# Designing a minibinder against a halobacterial Fic protein

The target is the filamentation induced by cAMP protein Fic, from Halobacteria.

Target sequence: MVAVLSAWCAVTDNEAHQRANLTVDLREDYQQRYQSERSGNILQLVMQLFEDPYLDVNTAADWLDVEYSTENRLVGQLEEDGILEELTRKKRNRFYRASEVFEIINKPIDQL

Starting binder sequence: SESEREKEEEEAIEEMENITEGLIDLIEEALDVKDDDELSKKEKKKKKKEIRKKAKKLKKLFKKYKKHLKGKPSAYIEPLLLFKHLAKLLA

Modelled complex:
Amino acid sequence: MVAVLSAWCAVTDNEAHQRANLTVDLREDYQQRYQSERSGNILQLVMQLFEDPYLDVNTAADWLDVEYSTENRLVGQLEEDGILEELTRKKRNRFYRASEVFEIINKPIDQL
Amino acid sequence: SESEREKEEEEAIEEMENITEGLIDLIEEALDVKDDDELSKKEKKKKKKEIRKKAKKLKKLFKKYKKHLKGKPSAYIEPLLLFKHLAKLLA
């Protein structure tokens, strides 16, 4: 179950369906944006954000079984594209939030 | 009174923001421990235990203030997700 649905499972069925539809639409948008990338790594990374909208470079590199420098480039691309927002100000072990995914979880349904 | 409930709610929202900032700090600490190749296995275990103690203090505050935010899950969802993420890093 994606993080969006888990966080809201105590709300009404209508709100749960609306958030699920928004989640599907956002996943399709991200898939369309990244499906033609030379490597499948960036697509796998963005799809993982729907399971957990928080990410650090080392954990993502381990998950994808890639070198740290490769993962750091992918995260930087996603930050530049507006998919990820950095929450830390430190030089290393930077930590990010997928803000569009988080907003589907967090905002009142009438503001989405 | 309604005014007192509104003040308690505003305080709880502010405290959830403080808890969120504290959790991000603990996640940074956990990541520093994970990434530090100079630490022995025993030293990493000790540092993780210290982080868990700090997280337990934040969890007590979270439970205290969540009581004032019933019906407003948007006010506490982020710290809830961050506790989950921190638990994964410390496992």

All structures and outcomes here come from a prediction model rather than measurement, and real binding may differ.

1. What does K34T/I77N do? In the binder's first helix, Lys34 hydrogen-bonds to target Thr59 and pairs with Asp62; in its third, Ile77 rests against target Trp8 and Ile105. Prediction: The variant is harmless, but the parent sequence stays. Thr34 has no lasting contact, while Asn77 hydrogen-bonds to target Asn106, perhaps offsetting the losses.

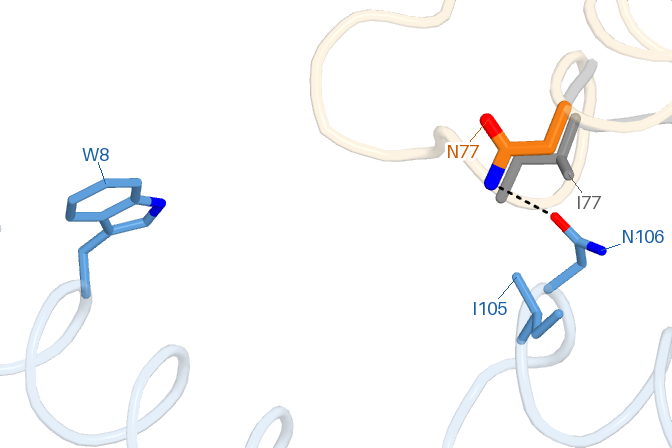
I77N near target Trp8, Ile105 and Asn106, with the old side chain gray, the new one orange and target residues blue. Each close-up shows one of several predicted models, with close polar atoms joined by dashes; the text goes by what most predictions agree on, which may be fewer bonds.

2. How does E78V/L81M fare? On the binder's third helix, Glu78 hydrogen-bonds to target Tyr54, touches Phe102 and forms a salt bridge with Arg97. Binder Leu81 lies against target Tyr54, Phe102 and Ile105. Prediction: Predicted affinity falls, and both swaps are dropped. Val78 keeps only target Phe102, while Met81 trades that ring for Val4 and Pro53. Losing the glutamate's polar bonds is a plausible cause.

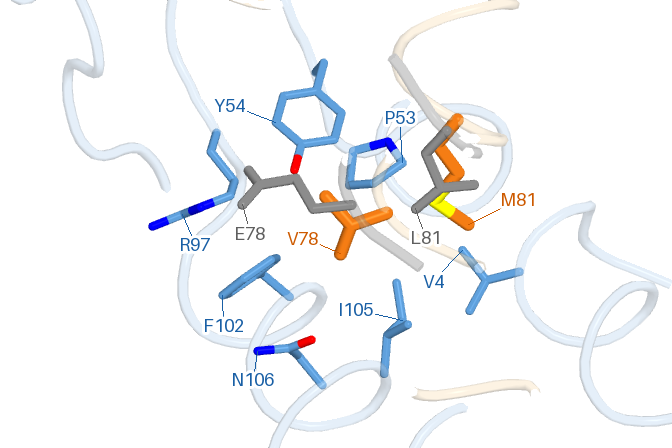
E78V/L81M near target Tyr54, Arg97, Phe102 and Ile105.

3. Does K88R matter? Near the end of the binder's third helix, Lys88 forms a salt bridge with target Asp52. Prediction: Predicted affinity holds about level, and the parent sequence is retained. Arginine makes the same bridge, so either positive side chain seems to serve.

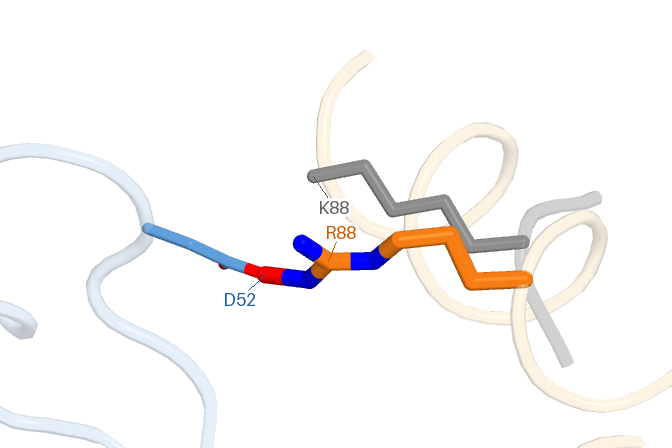
K88R beside target Asp52.

4. What follows from I24K? Ile24, in the binder's first helix, leans on Leu87 in a target loop. Prediction: The swap is predicted to improve binding and enters the parent sequence. Lys24 only grazes target Arg89, but binder Asp25 now pairs with that arginine and binder Glu28 bonds to its backbone. The backbone of binder Leu31 also bonds to target Arg94. The benefit may come indirectly, through these neighbors.

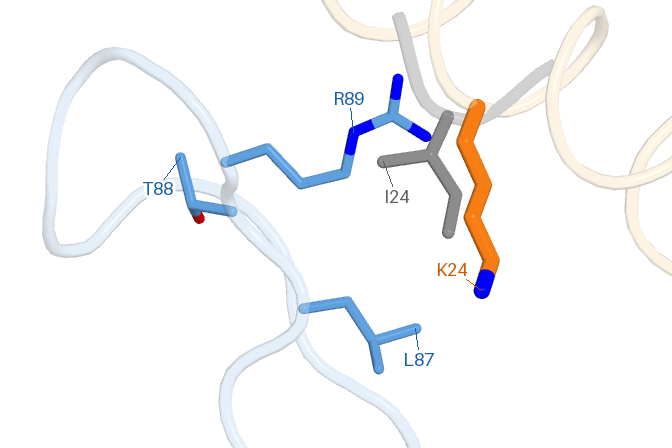
I24K near target Leu87, Thr88 and Arg89.

5. What about P73K/H85G, both in the third helix? Binder Pro73 touches target Trp8 and Val11. Binder His85 sits against target Tyr54, Leu55 and Phe95, hydrogen-bonding to Asp52, Asp56 and the Tyr54 backbone. Prediction: The pair is strongly disfavored by the calculation and is discarded. The binder can no longer be placed reliably. Glycine removes a well-connected ring and may loosen the helix, though the proline swap could contribute too.

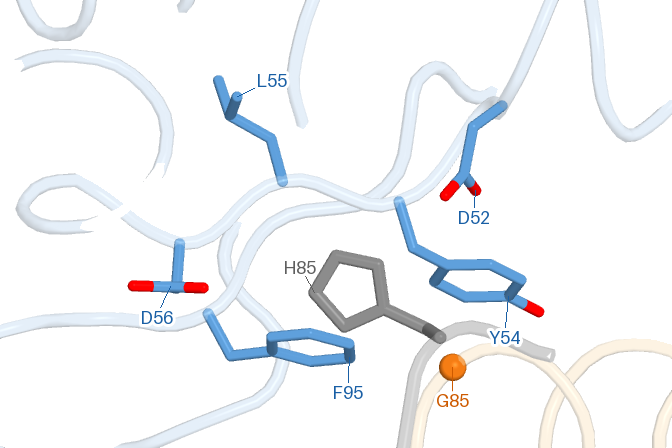
The H85G site with target Asp52, Tyr54, Leu55, Asp56 and Phe95.

6. How does I77T/H85Y compare? Binder Ile77 contacts target Ala7, Trp8 and Ile105, while binder His85 holds the network around target Tyr54 and Asp56. Prediction: The variant is predicted to boost binding and becomes the parent sequence. Thr77 makes only glancing contacts. Tyr85 covers target Asp52, Tyr54, Leu55 and Phe95 and hydrogen-bonds to both the side chain and backbone of Asp56. A larger ring with a hydroxyl plausibly suits this partly oily, partly polar patch, although neither swap is tested alone.

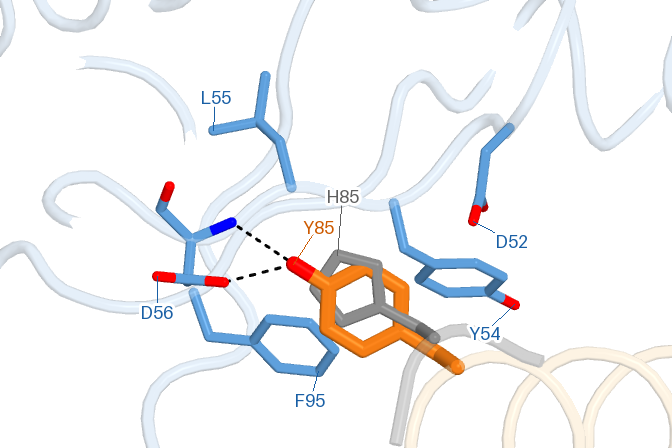
H85Y among target Asp52, Tyr54, Leu55, Asp56 and Phe95.

7. What happens with K24I/L31I/D35A, along the first helix? Binder Lys24 now rests on target Arg89, and binder Leu31 touches target Asp56 and Arg94. Binder Asp35 hydrogen-bonds to target Asn58 and pairs with Arg94. Prediction: Predicted affinity rises, and all three swaps carry forward. Ile24 returns to target Leu87, Ile31 meets Asp56, Asn93 and Phe95, and Ala35 makes little contact. The salt bridges to target Arg89 vanish, while binder Asp32 engages target Lys90 and Asn93. Since this reverses an earlier helpful swap, the preference at position 24 may depend on its neighbors.

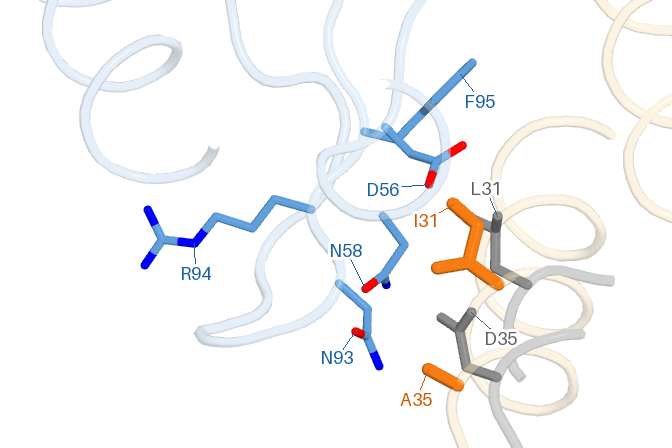
L31I/D35A near target Asp56, Asn58, Asn93, Arg94 and Phe95.

8. What is the effect of E28G/K88R? Glu28, in the binder's first helix, lies against the target loop at Thr88 and Lys90, and binder Lys88 pairs with target Asp52. Prediction: The variant is favored by the calculation and replaces the parent sequence. The Gly28 backbone hydrogen-bonds to target Lys90, and Arg88 keeps the salt bridge. Because K88R alone changed little earlier, glycine is the likelier contributor, perhaps by letting the loop approach the helix.

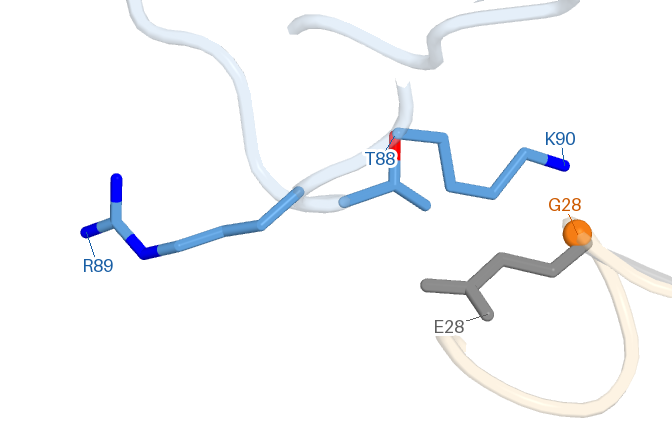
E28G beside target Thr88, Arg89 and Lys90.

9. Where does L82G/R88T/L89F lead? In the binder's third helix, Leu82 nestles against target Tyr54 and Phe95, Arg88 pairs with Asp52, and Leu89 brushes Asp56 and Thr59. Prediction: The trio is predicted to be very harmful and is set aside. No trustworthy bound arrangement emerges. Removing hydrophobic packing and a charge pair while adding bulk offers several explanations, which cannot be separated.

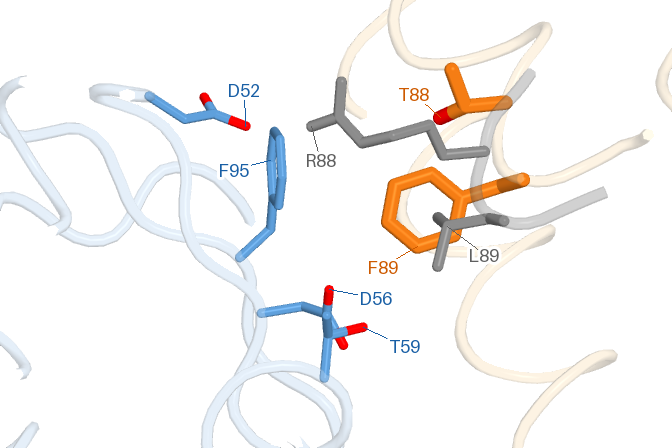
The R88T/L89F sites with target Asp52, Asp56, Thr59 and Phe95.

10. What does E78N/L81V bring? Binder Glu78 and Leu81 both touch target Tyr54 and Phe102, and the glutamate also pairs with target Arg97. Prediction: Predicted affinity falls sharply, so the parent sequence stands. Asn78 still hydrogen-bonds to target Tyr54 but lacks the salt bridge, and Val81 loses Phe102. Binder Ser74 and Thr77 also lose hydrogen bonds to target Asn106. The shorter side chains probably anchor the helix less well.

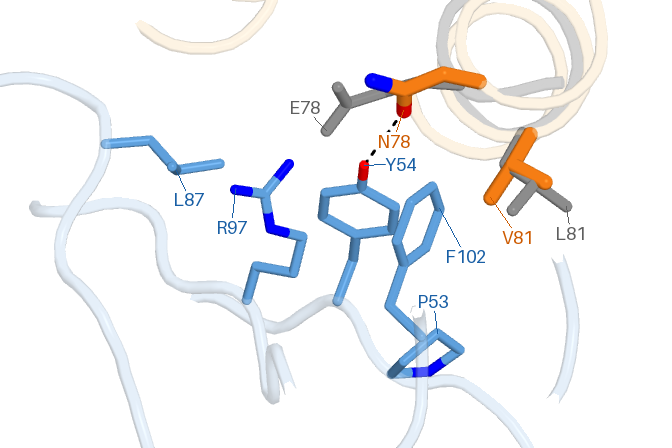
E78N/L81V near target Tyr54, Arg97 and Phe102.

11. How is I31E/S74N received? Binder Ile31 touches target Asp56, Asn93 and Phe95, while Ser74, early in the binder's third helix, bonds through its backbone to target Asn106. Prediction: The variant is predicted to impair binding and is not kept. Asn74 preserves that bond. Glu31 gains a hydrogen bond to target Asn58 but leaves Phe95 and sits close to Asp56, so repulsion between the acids and lost packing are likely causes.

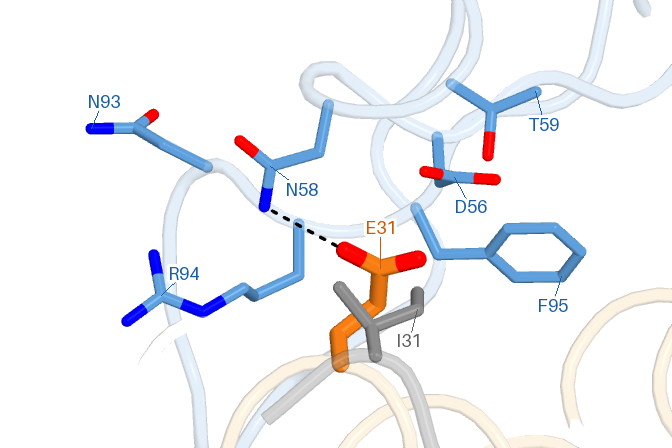
I31E near target Asp56, Asn58, Asn93 and Phe95.

12. What does L89Y change? Binder Leu89 has only light contact with target Asp56 and Thr59. Prediction: The swap is disfavored by the calculation, and leucine stays. Tyr89 presses against target Asp56 and hydrogen-bonds to it, and binder Lys34 pairs with target Asp62. These added contacts do not explain the decline.

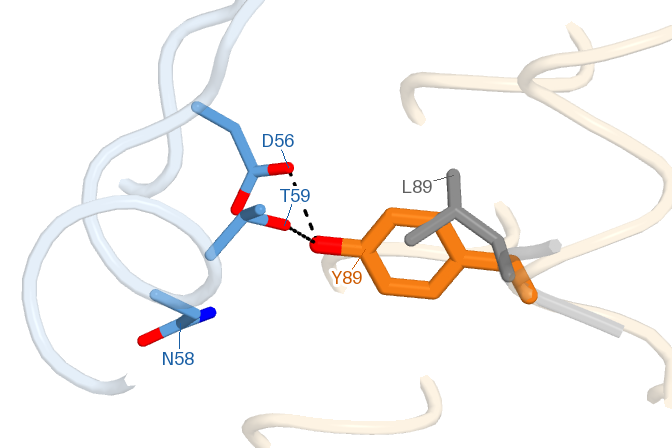
L89Y near target Asp56, Asn58 and Thr59.

13. How does I24F/L81V turn out? Binder Ile24 rests on target Leu87, and binder Leu81 spans target Tyr54 and Phe102. Prediction: The pair is predicted to diminish binding greatly and is dropped. Phe24 still meets target Leu87, but Val81 again misses Phe102, and binder Gly28 and Asp32 release target Lys90. Valine may be too short, or the new ring may disturb the loop.

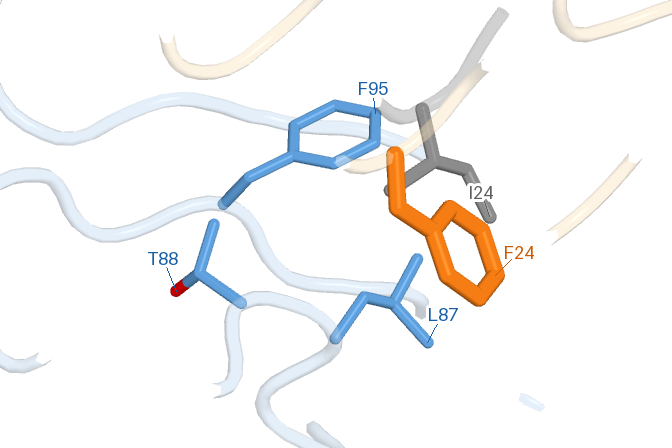
I24F near target Leu87, Thr88 and Phe95.

14. What comes of I31N/D32L? Binder Ile31 contacts target Asp56, Asn93 and Phe95; next to it, Asp32 pairs with target Lys90 and hydrogen-bonds to Asn93. Prediction: The variant is predicted to be harmful and goes no further. Asn31 loses target Phe95, and Leu32 lies against Arg92 and Asn93 without either polar bond. The first position seems to suit a hydrophobic side chain and the second an acid.

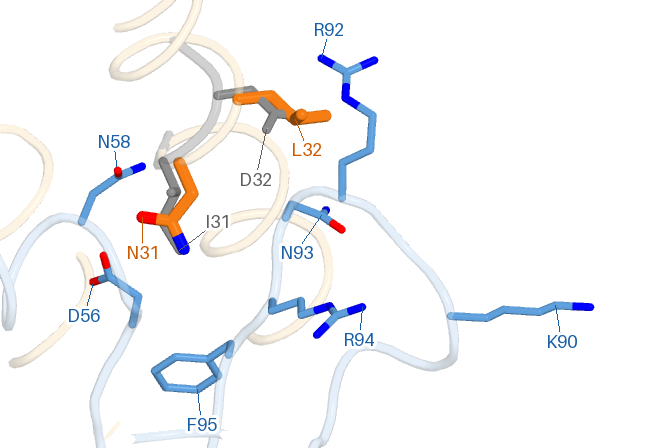
I31N/D32L near target Asp56, Lys90, Arg92, Asn93 and Phe95.

15. What results from D32Y/L81I? Binder Asp32 holds target Lys90 and Asn93, and binder Leu81 sits on target Tyr54 and Phe102. Prediction: Predicted affinity falls steeply, leaving the parent sequence unchanged. Tyr32 merely skims target Asn93, and Ile81 exchanges Phe102 for Val4. Both the missing charge and isoleucine's different branching could matter.

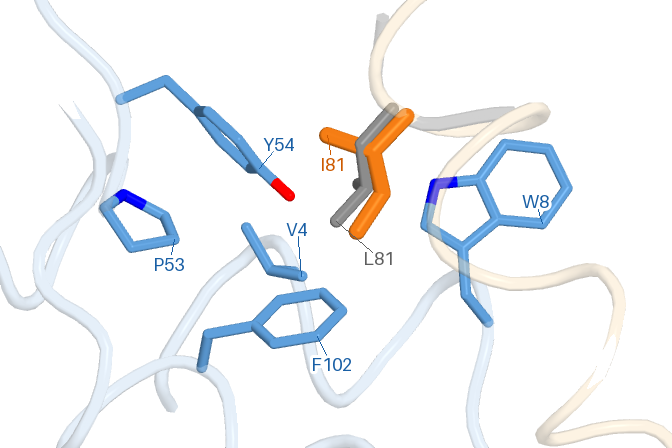
L81I near target Val4, Tyr54 and Phe102.

16. What does E78I do on its own? Binder Glu78 bonds to target Tyr54 and Arg97 and touches Phe102. Prediction: The swap is predicted to impair binding severely and is rejected. Ile78 retains only target Phe102, and binder Ser74 parts from target Asn106. This single swap suggests that hydrophobic contact cannot replace the glutamate's polar bonds.

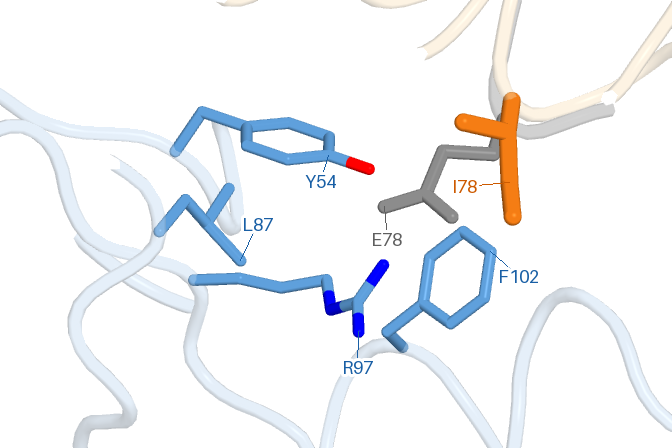
E78I near target Tyr54, Arg97 and Phe102.

The best design is variant 8, which carries E28G/L31I/D35A/I77T/H85Y/K88R relative to the start. Its modelled interface is confident, and it is predicted to bind far better than the starting binder.

Final binder sequence: SESEREKEEEEAIEEMENITEGLIDLIGEAIDVKADDELSKKEKKKKKKEIRKKAKKLKKLFKKYKKHLKGKPSAYTEPLLLFKYLARLLA

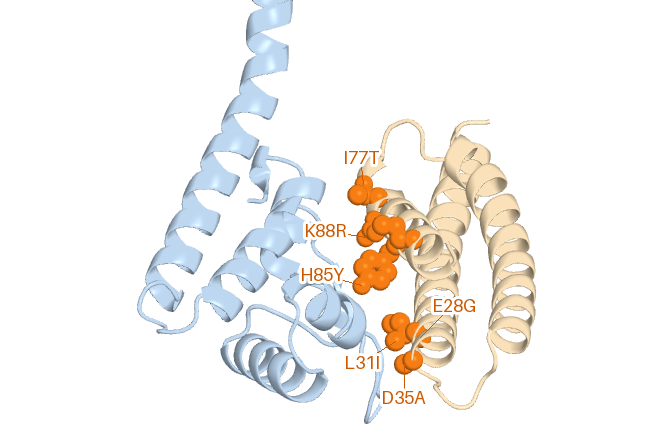
The whole final complex, with the target pale blue, the binder pale orange and side chains that differ from the start as orange spheres.

The predictions favor a binder that surrounds target Tyr54, Phe95 and Phe102 with hydrophobic side chains and adds well-placed polar bonds. On the binder's third helix, the clearest preference is Glu78, reaching target Tyr54 and Arg97. Leu81 and Leu82 supply packing, Tyr85 combines a ring with hydrogen bonds to target Asp56, and lysine or arginine at 88 meets target Asp52. Binder Ser74 and Thr77 add bonds to target Asn106.

On the binder's first helix, the predictions favor Ile27 and Ile31 against target Phe95, a tiny residue at 28 and an acid at 32 for target Lys90. Binder position 24 accommodates isoleucine or lysine, depending on context.

They disfavor removing the acid at binder position 78 or placing tyrosine at 89. On evidence from combined swaps only, they also disfavor replacing binder Leu81 or Asp32, putting glycine at 82 or 85, and using a polar residue at 31, including an acid beside target Asp56.